The target is a DUF960 domain-containing protein from Paenibacillus, possibly a single domain of it.

Target sequence: MSSSFGSKRYVSRGVNKIVSPELQLTLRALVDEQVRNGLEMDYLQIFDLSIGEVHGRKVQKVMHRQEQPVRCKETILPSVRKPVNMTVWVIDSGDYVTMLLPSEY

Starting antibody Fv, with heavy (HC) and light (LC) chains each numbered sequentially: VH: QVQLKESGPGLVAPSQSLSITCTVSGFSDGRYMVHWVRQPPGKGLEWLGMMLGKSGAKYNSALKSRLSISKDNSKSQVFLKMNSLQTDDTAMYYCASKELGLHPAMEYWGQGTSVTVSS VL: DIVMTQSPSSLAMSVGQKVTMNCKSSQSLLDKLLGENLLAWYQQKPGQSPKLLIYFASDRASGVPDRFIGSGSGTDFTLTISSVEAEDLADYFCQQSRSDSITFGGGTKVEIK

Predicted complex (target, then binder):
């Protein structure tokens, strides 16, 4: 069985324009972490990005979730310079993996 | 060059199921998604559903209980199944597609397959 | 579901005339992140499959002549054929991609006199 999310990786035009390369890499690392830990992965990984505050400083909050099986994990990224509010998808299509915006599907 | 071709049964009796196959070719790196759309004679276009990734789908909310979309990547085929057909399901059935991650519009269309629901 | 309303339902024009048709959506189609309206226009000539003309409300698809002009934003959209040709005889449909349940307008039939 091919490993989940292990196929060739692509980034949509919208993600490439709007999401910093560092944040793109971090989101992929979060997917990769769950795969390495042997967790059951849904074909659709959802990242709800929001702006939070820790000790008076704005930080990037990342809500990493999937629907089947239901899983939800929050990560705080204090070093992101310009936190954003948006949703990003990572979809496993079998032969390839794409990071894209829901509105680009 | 991208090509889509629908293959279906032509004639179906009421209360039976419809199965249509969309065969996809010509995408240079195989990154595509497929919509199903139908058009009753002399009428407009009605979206039926779309595939998501390797195993998911979304459906027209009014028809969701009767529809199933699946695919076979090894054969480059996408399947539409519709249950409990009635005469008002008579239509031209199209598959339509696009490359993933550019824009959401339906760039490529098959020529359609005619389905008549009649006893 | 987002309701798409097209007007007029039909029109007839002579070659060389300007054709204008409208599409209204029941909700805004603007994606603020992309800065794009998720609205497409399709042409369907008699006996043929639909053909994509316009995506993102105003971007012409590959091979579409310059005479096809999409405009509008939010809930109000227009397809214009600046100088209609005989080959433009077709039904024209708008389509929204803003929601998970994609919907088409009822269409505008263009006849050439």
């Amino acid at each position: 069985m091919s490993s989940s999310f292990g196929s060739k990786r692509y980034v949509s035009r919208g993600v490439n324009k709007i999401v910093s390369p560092e944040l793109q890499l971090t989101l992929r690392a979060l997917v990769d972490e769950q795969v390495r830990n042997g967790l059951e992965m849904d074909y659709l990984q959802i990242f709800d990005l929001s702006i939070g505050e820790v000790h008076g400083r704005k930080v990037q909050k990342v809500m990493h979730r999937q629907e089947q099986p239901v899983r939800c994990k929050e990560t705080i990224l204090p070093s992101v310079r310009k936190p954003v509010n948006m949703t990003v998808w990572v979809i496993d299509s079998g032969d390839y993996v794409t990071m894209l915006l829901p509105s680009e599907y | 060059q991208v090509q889509l071709k629908e293959s279906g049964p032509g004639l179906v009796a009421p209360s039976q199921s419809l199965s249509i196959t969309c065969t996809v070719s010509g995408f240079s790196d195989g990154r595509y998604m497929v919509h199903w759309v139908r058009q009753p004679p002399g009428k407009g276009l009605e979206w039926l559903g779309m595939m998501l990734g390797k195993s998911g789908a979304k459906y027209n909310s009014a028809l969701k209980s009767r529809l199933s979309i699946s695919k076979d990547n090894s054969k480059s085929q996408v399947f539409l199944k519709m249950n409990s057909l009635q005469t008002d399901d008579t239509a031209m059935y199209y598959c339509a597609s696009k490359e993933l991650g550019l824009h959401p519009a339906m760039e490529y269309w098959g020529q359609g397959t005619s389905v008549t629901v009649s006893s | 579901d987002i309701v798409m309303t097209q007007s007029p339902s039909s029109l007839a024009m002579s070659v060389g005339q300007k054709v204008t048709m409208n599409c209204k959506s029941s909700q805004s189609l603007l994606d603020k992140l992309l800065g794009e309206n998720l609205l497409a226009w399709y042409q369907q000539k008699p006996g043929q499959s639909p053909k994509l003309l316009i995506y993102f409300a105003s971007d012409r698809a590959s091979g579409v002549p310059d005479r096809f002009i999409g405009s509008g934003s939010g809930t109000d959209f227009t397809l214009t054929i600046s100088s209609v040709e005989a080959e433009d005889l077709a039904d024209y449909f708008c389509q929204q991609s803003r929601s998970d349940s994609i919907t088409f307008g009822g269409g505008t039939k263009v006849e050439i006199k």

Every structure and binding outcome here is a computational prediction, and none comes from an assay.

What does HC M33V + HC L102D + LC G35D do to the starting design? HC Met33 rests on target Tyr105, while HC Leu102 and LC Gly35 have no lasting contact. The combination is predicted to bind better and becomes the current lead. HC Val33 still meets Tyr105, HC Asp102 forms a salt bridge with target Arg13, and LC Asp35 stays unengaged. The charge pair may help, but no substitution is tested alone.

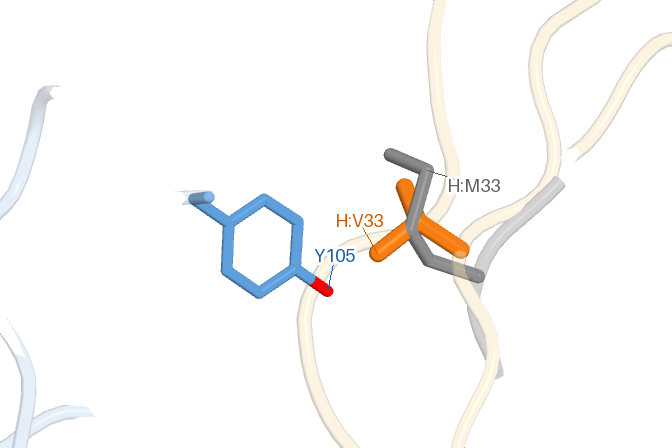
HC M33V beside target Tyr105, with the old side chain gray, the new one orange and target residues blue. Throughout, dashed lines are the polar contacts of just the one model drawn; a bond that most other predictions lack is treated as absent in the text.

How does HC V33W fare, replacing the valine against target Tyr105? It is predicted to bind worse. The tryptophan adds target Leu100, but HC Gly53 and HC Leu100 lose their contacts with Tyr105. The large ring probably crowds its neighbours.

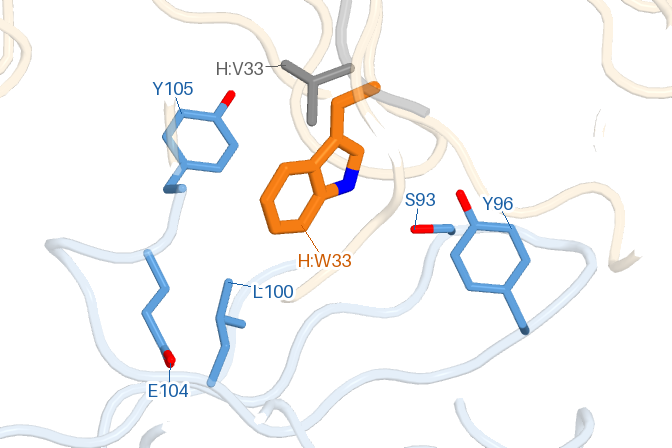
HC V33W with target Tyr96, Leu100 and Tyr105.

What follows from HC G53Y + HC G101P + HC P104K? HC Gly53 makes a backbone hydrogen bond to target Tyr105, HC Gly101 grazes target Glu104, and HC Pro104 brushes target Ser103 and Tyr105. Predicted binding is far worse. No reliable complex emerges, so contacts cannot show which substitution is responsible.

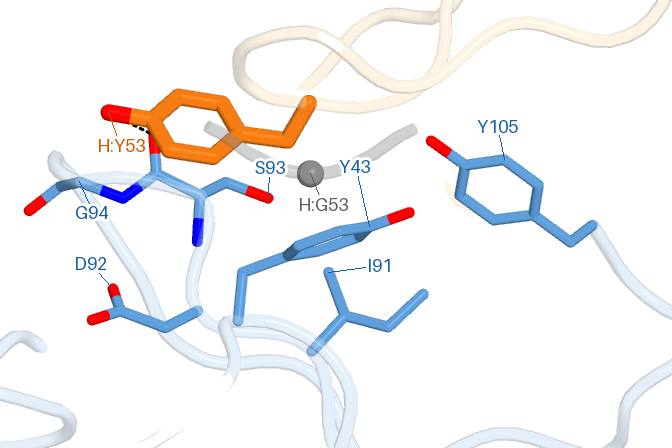
HC G53Y with target Tyr43, Ile91 and Tyr105.

Does HC M106I matter, at a CDR-H3 methionine with no stable target contact? This design is predicted to bind better and takes over as the current lead. The isoleucine has no stable contact either, so the interface does not explain the gain. A branched, less flexible side chain might steady the loop.

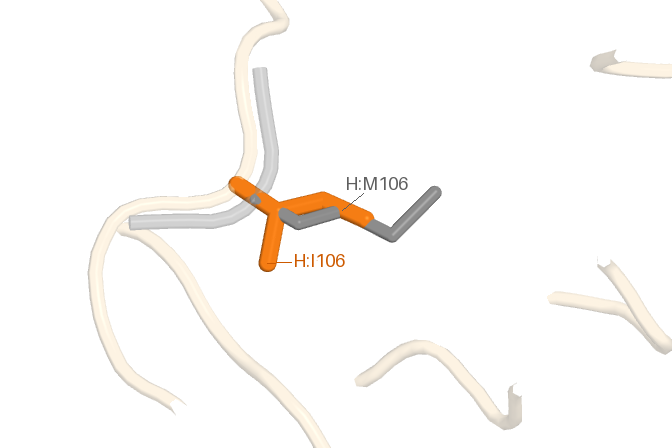
HC M106I, with no target residue close enough to draw.

What is the effect of HC K54L? This CDR-H2 lysine lies against target Tyr43 and Asp92 through Gly94, holding Asp92 by a salt bridge and a backbone hydrogen bond. The variant is predicted to bind worse. Leucine keeps the backbone bond but packs only on Ser93, suggesting that this acidic loop suits a long, positive side chain.

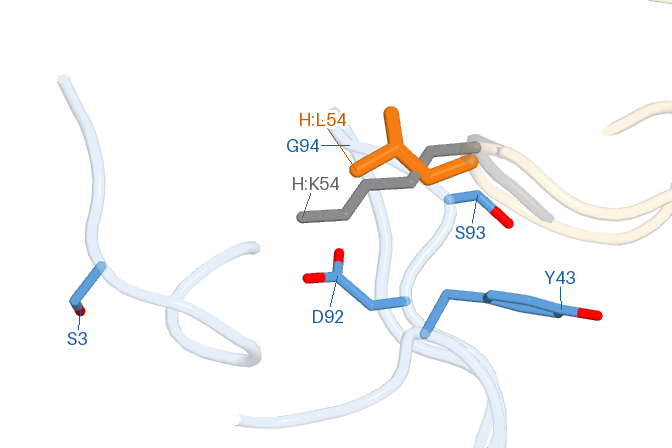
HC K54L with target Tyr43, Asp92, Ser93 and Gly94.

And HC L52Y, where leucine sits against target Tyr43 and Tyr105? The prediction is for much worse binding. Tyrosine keeps both partners and adds a hydrogen bond to Tyr43, but HC Tyr32 and HC Leu100 let go of target Tyr96. Fitting the ring may pull other loops out of place.

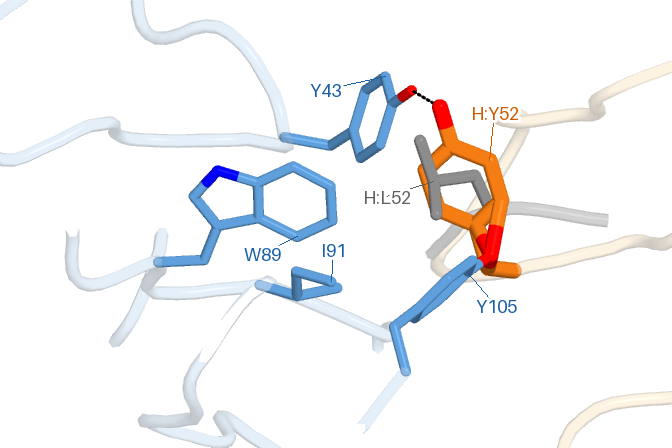
HC L52Y with target Tyr43, Trp89, Ile91 and Tyr105.

What does HC G101P do alone, at a glycine that only skims target Ser12 and Glu104? It is predicted to bind better and is carried into the current lead. Proline packs on target Val11, Ser12 and Thr98, and HC Lys98 gains a hold on Tyr105, although the salt bridge from HC Asp102 to target Arg13 disappears. The ring probably fills space while stiffening CDR-H3. The earlier triple containing it thus concealed a useful substitution.

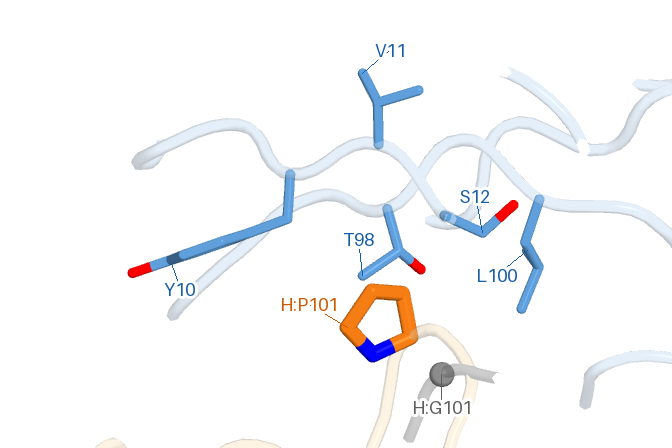
HC G101P with target Val11, Ser12 and Thr98.

How does CDR-H2 respond to HC L52F + HC G53I + HC G56S? HC Leu52 contacts target Tyr43 and Tyr105, HC Gly53 bonds to Tyr105 through its backbone, and HC Gly56 grazes Tyr43. The trio is predicted to bind far worse. The antibody shifts, bringing HC Phe52 and HC Ile53 against target Trp89 and Tyr105, while HC Ser56 finds no partner. Backbone bonds to target Asp92, Tyr96 and Tyr105 are lost, plausibly because the added bulk cannot fit the original pose.

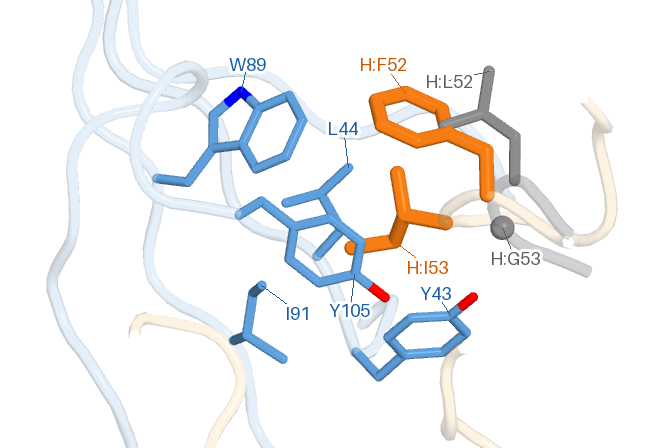
HC G53I + HC L52F with target Tyr43, Trp89 and Tyr105, the old binder laid onto the new pose.

What comes of LC D31P, at a CDR-L1 aspartate hydrogen-bonded to target Ser103? Modelled binding is much worse. Proline makes no lasting contact, and framework residues HC Lys71 and HC Asn73 lose their bonds to target Ser93. Removing this polar anchor, or bending its loop, may unsettle the wider interface.

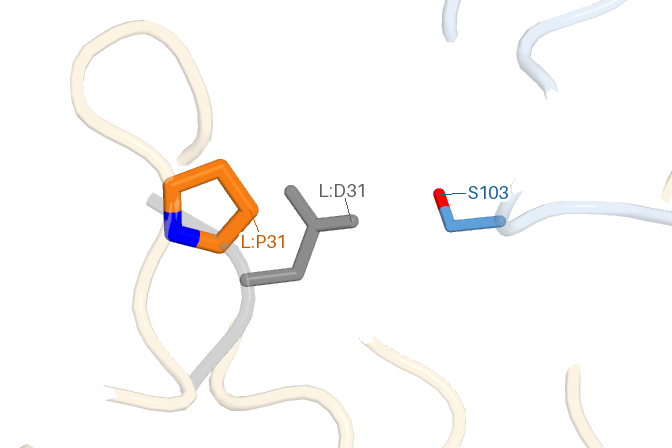
LC D31P beside target Ser103.

Where does HC P101T lead, changing the proline on target Val11, Ser12 and Thr98? It is predicted to bind worse. Threonine merely brushes target Glu104, much as glycine did, and HC Lys98 loses its bond to the target Tyr105 backbone. This supports a role for proline's shape and rigidity.

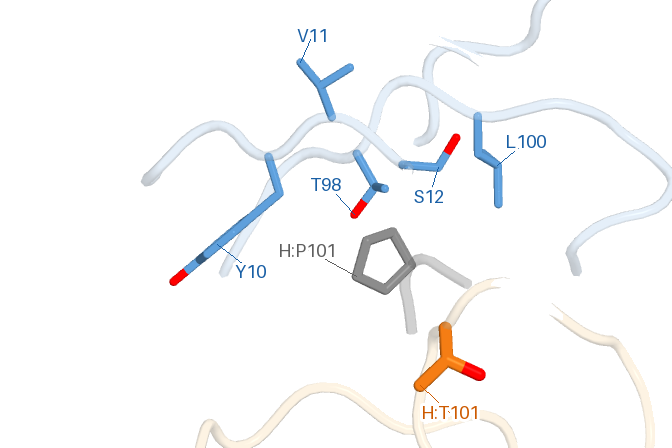
HC P101T with target Val11, Ser12 and Thr98.

What about HC D29E, at a CDR-H1 aspartate with no steady partner? Predicted binding is about the same, and the current lead stands. Glutamate just reaches target Tyr10, while HC Leu100 slips off target Tyr96. The position seems too peripheral for extra length to matter.

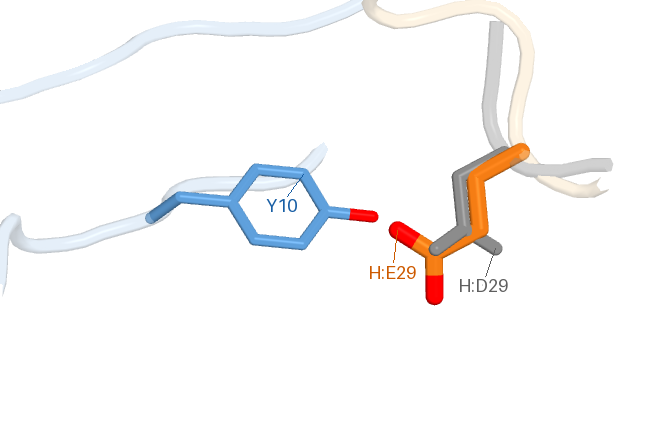
HC D29E near target Tyr10.

How does HC R31Y + HC L100I + HC P101F compare? HC Arg31 lies on target Tyr10 and Tyr96, HC Leu100 on Tyr96 and Tyr105, and HC Pro101 on Val11, Ser12 and Thr98. The set is predicted to bind far worse. HC Tyr31 keeps the same partners, HC Ile100 trades Tyr105 for Thr98, and HC Phe101 spreads as far as Tyr105, which HC Lys98 releases. A distorted CDR-H3 is plausible, though the three effects cannot be separated.

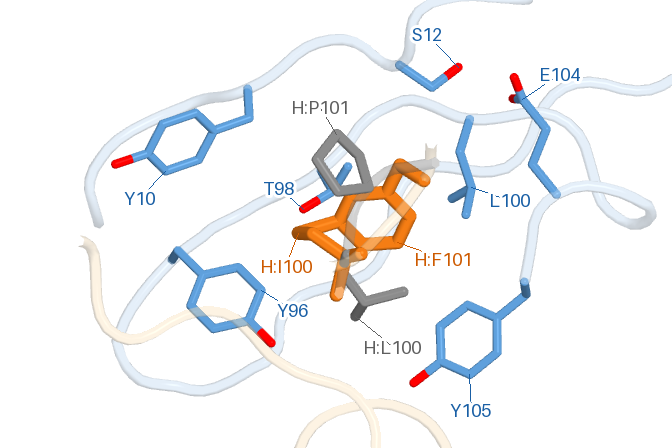
HC P101F + HC L100I with target Ser12, Tyr96, Thr98 and Tyr105.

What happens with HC D102E? The aspartate touches target Ser12 and Arg13, bonds to the Arg13 backbone, and sits near the like-charged Glu104. Computed binding is essentially unchanged, so the substitution is not kept. Glutamate leaves Arg13 to pack on Ser12 and Glu104, and nearby gains and losses appear to cancel.

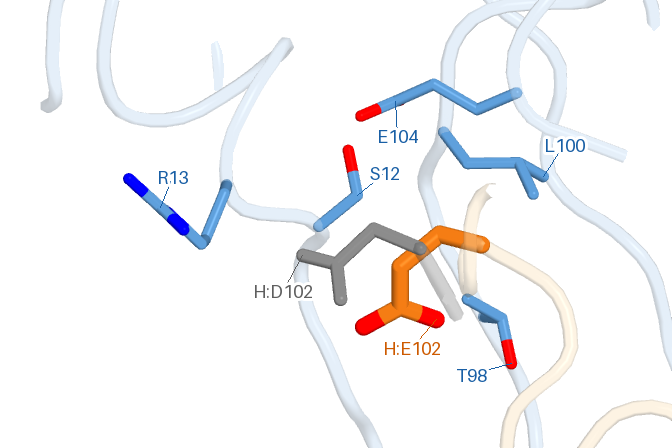
HC D102E with target Ser12, Arg13 and Glu104.

What results from HC K54L + HC D102E + LC L34T? HC Lys54 pairs with target Asp92, HC Asp102 touches Ser12 and Arg13, and LC Leu34 rests on Leu101 and Glu104. Binding is predicted to be far worse. The Asp92 salt bridge goes, HC Glu102 disengages, and LC Thr34 only skims the surface. HC K54L already carried a cost alone, and the other losses probably compound it.

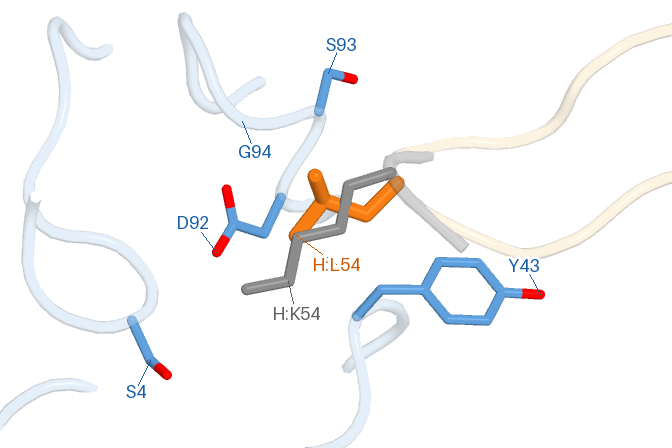
HC K54L with target Asp92, Ser93 and Gly94.

How does HC L52W behave in place of the leucine on target Tyr43 and Tyr105? It is predicted to bind much worse. Tryptophan leaves Tyr43 for target Ile91 and Leu100, and keeps Tyr105 while HC Val33 and HC Lys98 stop packing on it. Every aromatic tried here accompanies a large predicted loss, suggesting limited room.

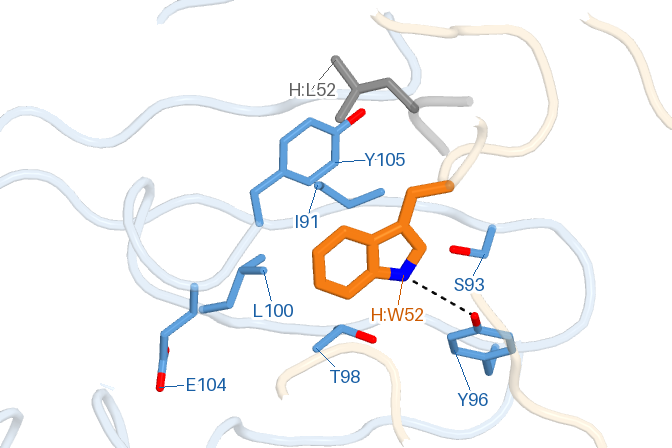
HC L52W with target Ile91, Leu100 and Tyr105.

What does HC G56A + LC L34Q + LC L38N bring? HC Gly56 grazes target Tyr43, LC Leu34 contacts target Leu101 and Glu104, and LC Leu38 brushes target Ser103. The combination is predicted to bind worse. HC Ala56 packs on Tyr43 and the LC positions keep their partners, but HC Lys98 loses target Tyr105. Polar glutamine may suit Leu101 less well, though the contacts single out no cause.

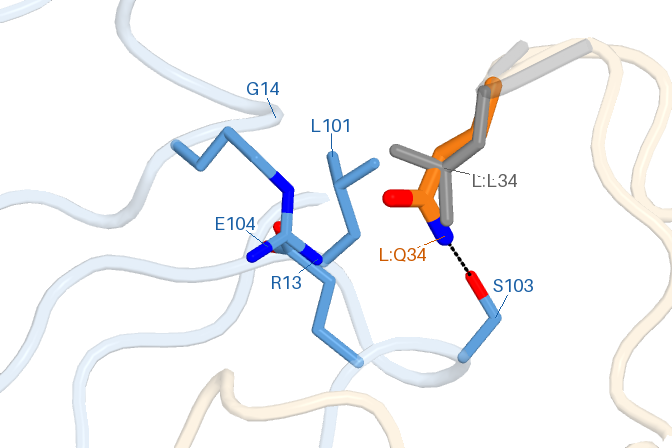
LC L34Q with target Leu101, Ser103 and Glu104.

The best design overall carries HC M33V + HC G101P + HC L102D + HC M106I + LC G35D. It has a confidently modelled interface and is predicted to bind far better than the start.

Final sequence: VH: QVQLKESGPGLVAPSQSLSITCTVSGFSDGRYVVHWVRQPPGKGLEWLGMMLGKSGAKYNSALKSRLSISKDNSKSQVFLKMNSLQTDDTAMYYCASKELPDHPAIEYWGQGTSVTVSS VL: DIVMTQSPSSLAMSVGQKVTMNCKSSQSLLDKLLDENLLAWYQQKPGQSPKLLIYFASDRASGVPDRFIGSGSGTDFTLTISSVEAEDLADYFCQQSRSDSITFGGGTKVEIK

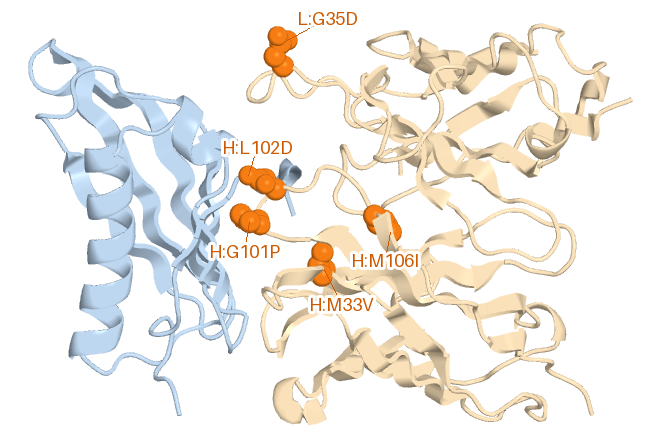
The whole final complex, with the target pale blue, the binder pale orange and side chains that differ from the start as orange spheres.

The predictions favor a binder that surrounds target Tyr105 with moderately sized hydrophobic side chains, namely HC Val33, Met50, Leu52 and Leu100, supported by HC Lys98 and backbone bonds from HC Met51 and Gly53. HC Arg31, Tyr32 and Leu100 hold target Tyr96. Target Asp92 calls for a long positive partner at HC 54, Ser103 for a hydrogen-bonding one at LC 31, and the Val11, Ser12 and Thr98 patch for proline at HC 101. Leucines at LC 33 and 34 cover target Leu101, either acid serves at HC 102, and isoleucine is favored at HC 106 without a direct contact.

The predictions argue against aromatics at HC 33 and 52 and against removing the HC Lys54 or LC Asp31 anchors. Bulk at HC 53 is also suspect, although it is only tried in combination. New contacts are a poor bargain when they displace the existing ones around target Tyr96 and Tyr105.